Biochemist: The target is a Roadblock/LAMTOR2 domain-containing protein from Actinomycetes, possibly just one domain of it.

Target: MASDDDSELIAVMRALREQVVGVTDVAVATRDGLLIAADSGEEVDLDRLAALAAATLGLASGGGAAVDRGVPGQVTLEYSSGYLAVRPVGSTALMVVLGDRGMDLAGFRAHAQAAVEGLGTLLAAEKVHAHTDI

Starting nanobody: QVQLVESGGGLVQAGGSLRLSCAASGSVFRIRAMGWYRQAPGKERELVAAIYSLNGNTYYADSVKGRFTISRDNAKNTVYLQMNSLKPEDTAVYYCAAKLYNSKYNYWGQGTQVTVSS

Computed backbone of the complex, before any changes:
């Protein structure tokens, strides 16, 4: 059964995608790579994206510890046709973003923290509300 | 795929206690939430209690708050419903349910009968 709590997550992600030029897809997942929700196109393999994002953030976390630079704030992978960016969402989740070649990286940095905080708040409050379904 | 097996139902006098168990097997790491529904004869199935994997938050129907407690043993992939101060109106078939990440559908157990006598 679908849950209404996912619609609020999707609204936060849609707002980010609309605010930042070149962002094409936004998803939130667990640190173990399990998809929670997304605002994305049909062609995106979201389960694979969630798994790759979790692995990427895990590598970055190990890297920061190894070089004594703390925890990752953001990982950005630049590809020939675009970008993949990952940010932690609290201690249990992550946000992953796909962008095309024109993605406004500075605009993303400016707006991403508000999105992460919004997602974190919603995930911390996750529970059944008015519809009494899991 | 996930399979759910309930146990612990039975007959109990009003004011008594029972503990229901729901053991999950299969792709258990994909479970986003688990919970208990109940259905009494002639009534619609209702959500009684739920627990969420990500944050450990719980939900309780108003009719059971303060009397029922849901908990999870992650090592056993088992969810428990401790039912105290039972009332005849708690009489129902209790069903375990699980919702997985990236899924619209619940998985259901077979149900276990709880009967509370006066």
């Amino acid at each position: 059964m679908a849950s209404d709590d996912d619609s609020e997550l999707i609204a936060v992600m849609r707002a980010l995608r609309e605010q930042v030029v070149g962002v094409t897809d936004v998803a939130v997942a667990t640190r173990d790579g399990l998809l929670i929700a997304a605002d994305s196109g049909e062609e995106v393999d979201l389960d694979r994206l969630a798994a790759l994002a979790a692995a990427t953030l895990g590598l970055a976390s190990g890297g920061g510890a190894a070089v004594d630079r703390g925890v990752p704030g953001q990982v950005t992978l630049e590809y020939s046709s675009g970008y993949l960016a990952v940010r932690p969402v609290g201690s249990t989740a992550l946000m992953v973003v796909l962008g095309d070649r024109g993605m406004d990286l500075a605009g993303f940095r400016a707006h991403a923290q508000a999105a992460v905080e919004g997602l974190g708040t919603l995930l911390a409050a996750e529970k059944v509300h008015a519809h009494t379904d899991i | 795929q996930v399979q759910l097996v309930e146990s612990g139902g039975g007959l109990v006098q009003a004011g008594g206690s029972l503990r229901l168990s729901c053991a999950a097997s299969g792709s258990v790491f994909r479970i986003r939430a688990m919970g208990w529904y109940r259905q009494a004869p002639g009534k619609e199935r209702e959500l009684v209690a739920a627990i969420y994997s990500l944050n450990g938050n719980t939900y309780y129907a108003d009719s059971v708050k303060g009397r029922f407690t849901i908990s999870r043993d992650n090592a056993k992939n088992t969810v428990y419903l401790q039912m105290n101060s039972l009332k005849p109106e708690d009489t129902a078939v209790y069903y375990c349910a699980a919702k997985l990440y990236n899924s619209k559908y619940n998985y259901w157990g077979q149900g276990t009968q709880v009967t509370v006598s006066s």

Where is the site?

Structural biologist: It spans the target's C-terminal stretch, L123 to I134, a patch around L34, L35 and I36, and nearby D6, T30, D47 and T92. Numbering is sequential along each chain, with no antibody scheme. All structures and binding effects here come from computation, not experiment.

Biochemist: Round one mutates the starting nanobody, our parent. Should I prioritize L54I/N102S?

Structural biologist: In CDR2, L54 packs against target T92 and L123; in CDR3, N102 touches target L35 and hydrogen-bonds to D47. Deprioritize it: predicted binding falls sharply. No reliable pose emerges, and either mutation could be responsible.

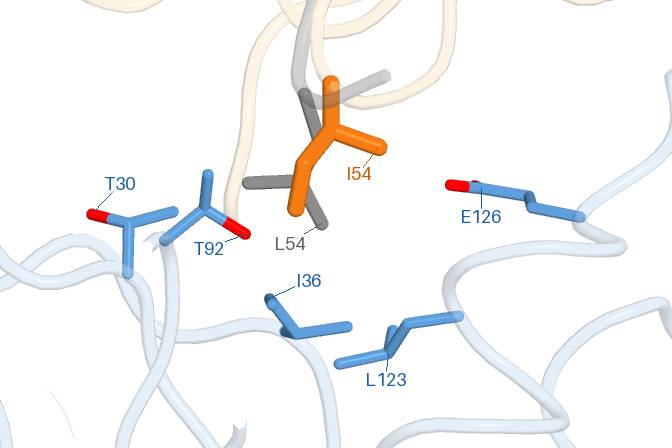
L54I near target T92 and L123, with the old side chain gray, the new one orange and target residues blue. Each close-up shows one of several predicted models, with close polar atoms joined by dashes; a bond that most other predictions lack is treated as absent in the text.

Biochemist: Does R32S/Y59G gain or lose affinity?

Structural biologist: R32, in CDR1, forms salt bridges with target D6 and E126, while Y59, in CDR2, rests on target V128. The pair loses predicted affinity. Its placement is uncertain, and I can't divide the blame between lost charge and lost packing.

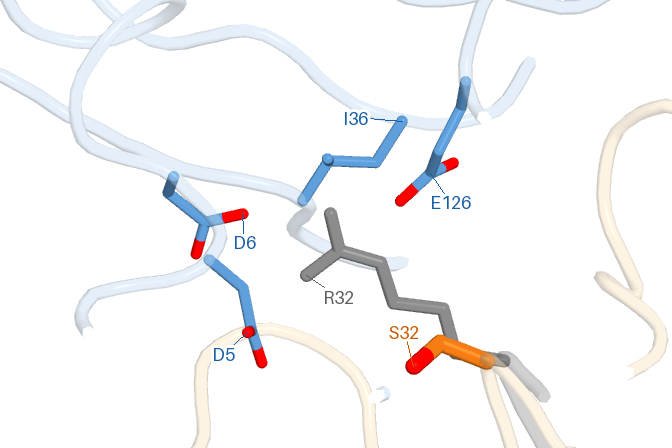
R32S beside target D5, D6 and E126.

Biochemist: Does binding survive R32Y intact?

Structural biologist: This replaces only the arginine bridging target D6 and E126. No, predicted binding weakens greatly. There is no dependable pose, but neutral tyrosine presumably cannot offset two neighboring carboxylates.

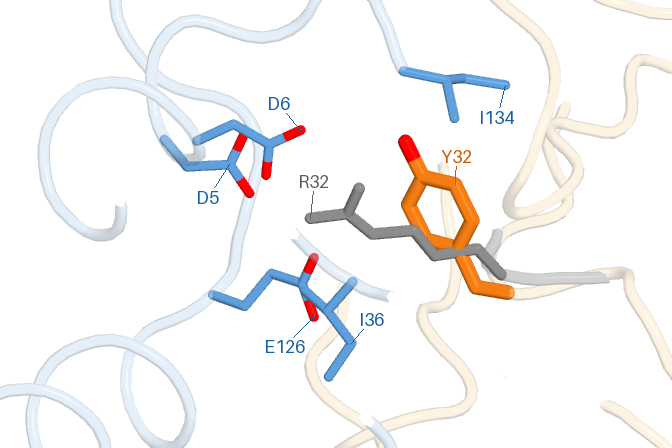
R32Y overlaid on the parent's pose, near target D6 and E126.

Biochemist: Say we engineer in L54E. Gain, loss or no real change?

Structural biologist: That is the leucine against target T92 and L123. A large predicted loss, with no trustworthy pose. Burying a charge in a largely nonpolar contact is probably costly.

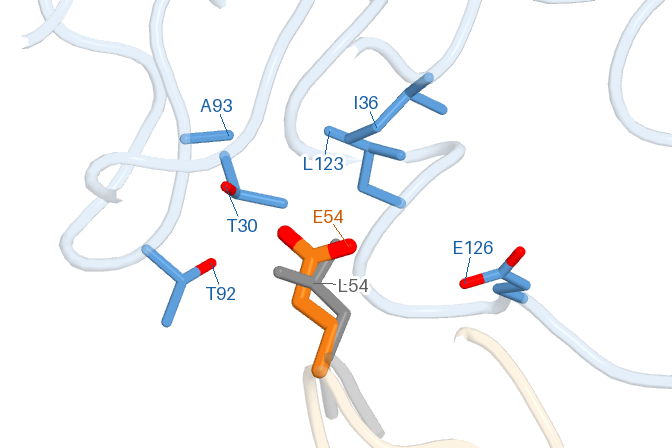
L54E overlaid on the parent's pose, near target T92, L123 and E126.

Biochemist: Will N55S engage the target more strongly?

Structural biologist: N55, in CDR2, hydrogen-bonds to the target backbone at L123 and E126. No, about as strongly in the prediction, so the parent stays. Serine only grazes those residues, and binder L47 and Y52 lose packing on target V128. Binder N57 gains contact with target K127, which may compensate.

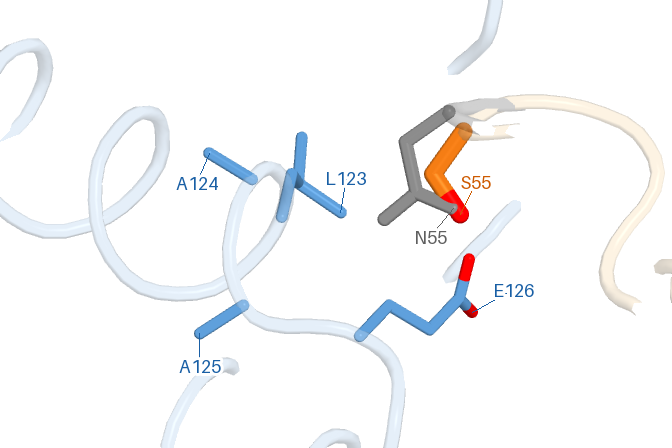
N55S beside target L123 through E126.

Biochemist: If we make L54Q, do we lose affinity?

Structural biologist: Again we replace the contact with target T92 and L123. Yes, predicted affinity falls steeply, and the pose is unresolved. Glutamine is neutral, so charge alone can't explain this position; it seems to want a hydrophobic side chain.

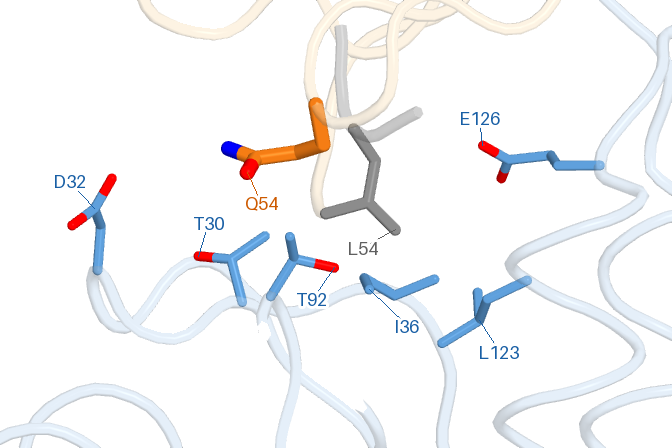
L54Q near target I36, T92 and L123.

Biochemist: Should Y52R be a priority?

Structural biologist: Y52, in CDR2, lies along target E126, K127 and V128, hydrogen-bonding to the V128 backbone. No, predicted binding drops heavily. Without a credible pose I can only suggest that a long cation sits badly beside target K127.

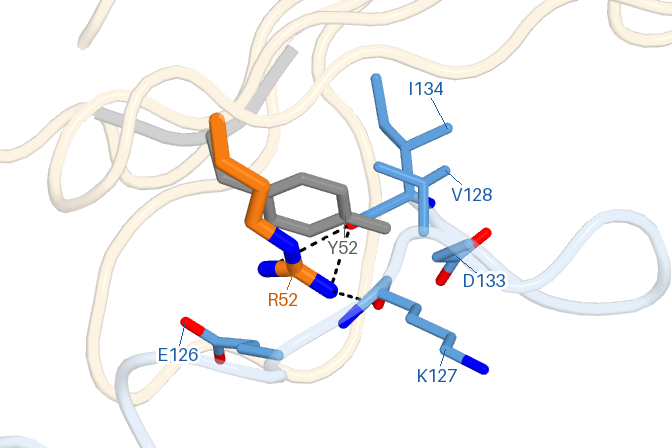
Y52R alongside target E126, K127 and V128.

Biochemist: Tell me whether N57T gains or loses affinity.

Structural biologist: N57, in CDR2, hydrogen-bonds to the target backbone at A124 and E126. It loses much of its predicted affinity and has no convincing pose. Shorter, branched threonine probably cannot reproduce the amide's bonds.

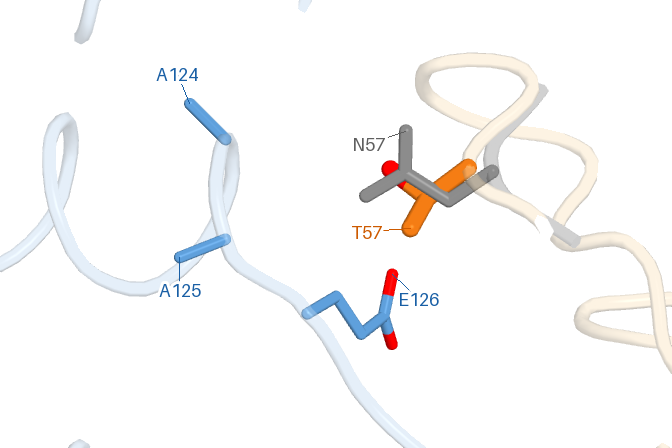
N57T near target A124, A125 and E126.

Biochemist: Does binding come through Y59T intact?

Structural biologist: The tyrosine packs against target V128. Yes, and predicted binding improves, making this the parent. Threonine keeps that packing and adds a hydrogen bond to the V128 backbone, a likely source of the gain. Binder A50 also meets V128, although binder L47 loses target V128 and I134, and binder L54 loses target L123.

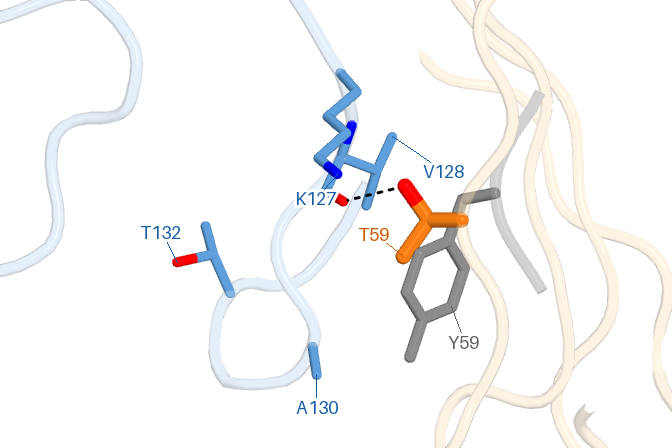
Y59T near target V128 and A130.

Biochemist: Suppose we add N102F. Gain, loss or neither?

Structural biologist: The asparagine touches target L35 and hydrogen-bonds to D47. A large computed loss, leaving the pose uncertain. Phenylalanine is bulky and cannot donate that bond, so it probably suits the carboxylate poorly.

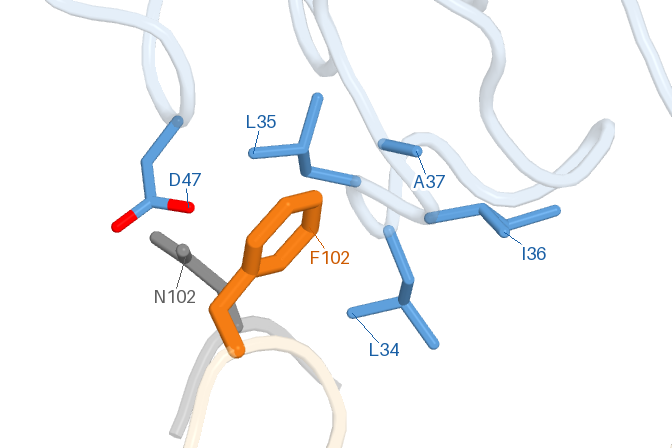
N102F overlaid on the parent's pose, near target L35 and D47.

Biochemist: Will R32L/N55D strengthen engagement?

Structural biologist: R32 pairs with target D6 and E126; N55 bonds to the target backbone at L123 and E126. No, engagement is predicted to be far weaker, with no reliable pose. Removing a positive charge and adding a negative one near acidic residues could both hurt, but the effects aren't separable.

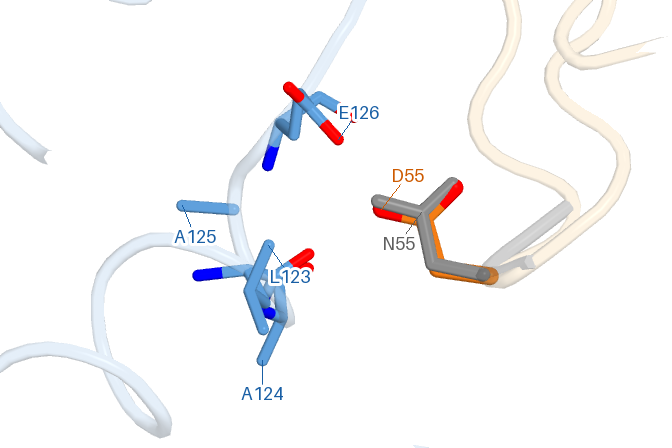
N55D overlaid on the parent's pose, beside target L123 through E126.

Biochemist: If we make Y52V/K99R, do we lose affinity?

Structural biologist: Y52 now packs along target E126, K127 and V128, and K99, in CDR3, against target I134. No, we gain predicted affinity, and both mutations enter the parent. Valine keeps E126 and K127 but gives up V128; arginine keeps I134 and adds a hydrogen bond to its backbone. That bond may help, though neither mutation is isolated. The ring at 52 is evidently dispensable here.

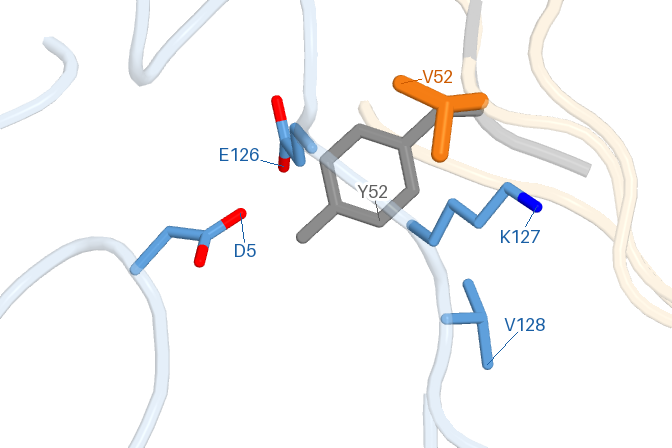
Y52V alongside target E126, K127 and V128.

Biochemist: Is N55T worth prioritizing?

Structural biologist: In this parent, N55 hydrogen-bonds to the target backbone at L123, A124 and E126. No, predicted binding falls. Threonine scarcely reaches them, and binder T59 loses contact with target A130. Serine also lost backbone bonds yet was tolerated, so threonine's branching or the changed parent may explain the difference.

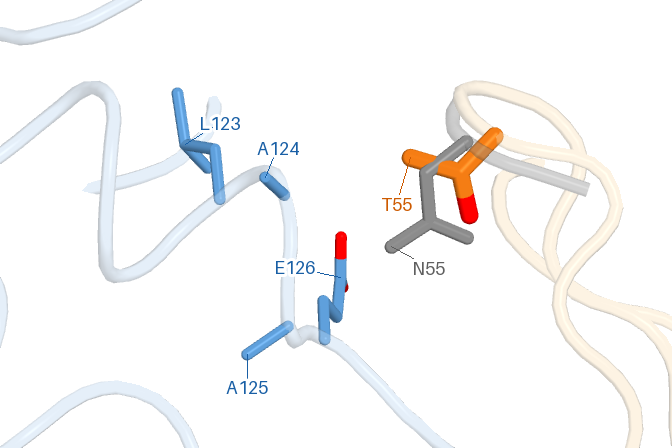
N55T beside target L123 through E126.

Biochemist: On this parent, does R32Y gain or lose affinity?

Structural biologist: R32 still bridges target D6 and E126. Predicted affinity drops sharply. Tyrosine packs against target M1 and E126 and hydrogen-bonds to E126, apparently a poor substitute for salt bridges. Binder N102 also loses its bond to target D47, and binder T59 its contact with target A130.

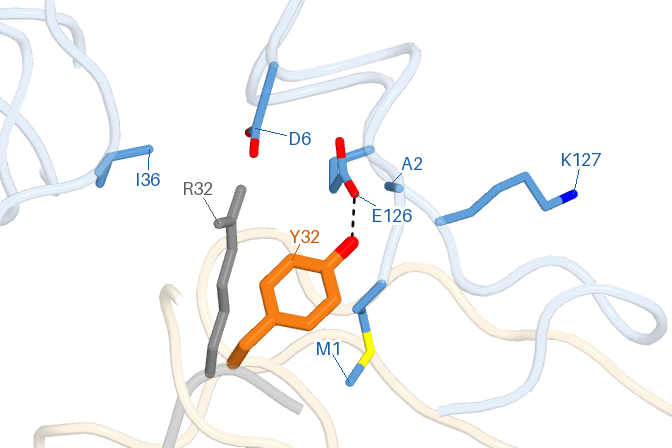
R32Y among target M1, D6 and E126.

Biochemist: Does binding survive N106D?

Structural biologist: N106, in CDR3, packs on target I134 and hydrogen-bonds to its backbone. Yes, and predicted binding improves, so it is kept. Aspartate bonds to the backbone of target M1 instead. Its charge may suit the target's amino terminus better than the carboxyl end at I134, though those ends could differ in a longer protein.

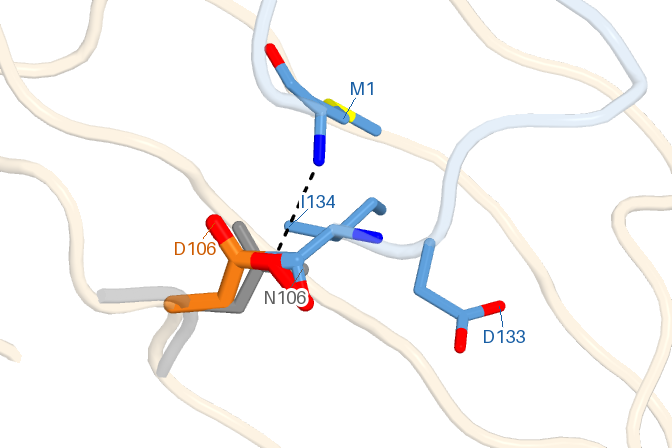
N106D near target M1, D133 and I134.

Biochemist: Which design is best overall?

Structural biologist: The one carrying Y52V/Y59T/K99R/N106D. It is predicted to bind far better than the start, with a confidently modelled interface in which binder R99 now packs against target M1.

Final nanobody: QVQLVESGGGLVQAGGSLRLSCAASGSVFRIRAMGWYRQAPGKERELVAAIVSLNGNTTYADSVKGRFTISRDNAKNTVYLQMNSLKPEDTAVYYCAARLYNSKYDYWGQGTQVTVSS

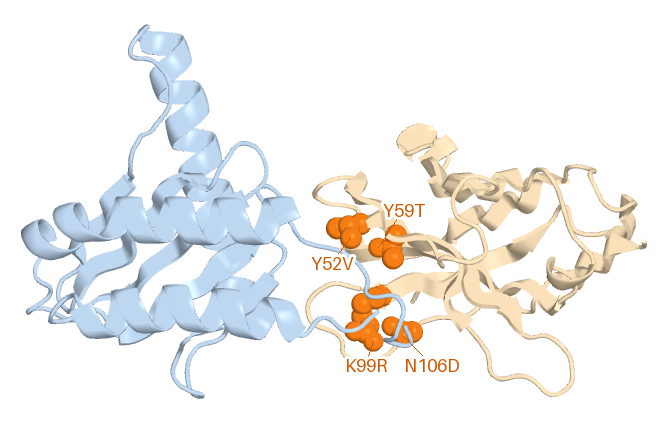
The final complex, with the target pale blue, the binder pale orange and side chains differing from the start as orange spheres.

Biochemist: So what does this target want from a binder?

Structural biologist: The predictions favor arginine at binder 32 for target D6 and E126, and leucine at 54 against target T92 and L123. They favor asparagines at 55 and 57 along the target backbone, with 55 tolerating serine in the starting design, and at 102 for target D47. Threonine at 59 suits target V128, aspartate at 106 suits target M1, and valine at 52 with arginine at 99 is favored as a pair. Binder F29 and Y101 cover the hydrophobic patch around target L34, though no round varies them. The predictions argue against losing the charge at 32, polar residues at 54, arginine at 52, threonine at 55 or 57, and phenylalanine at 102.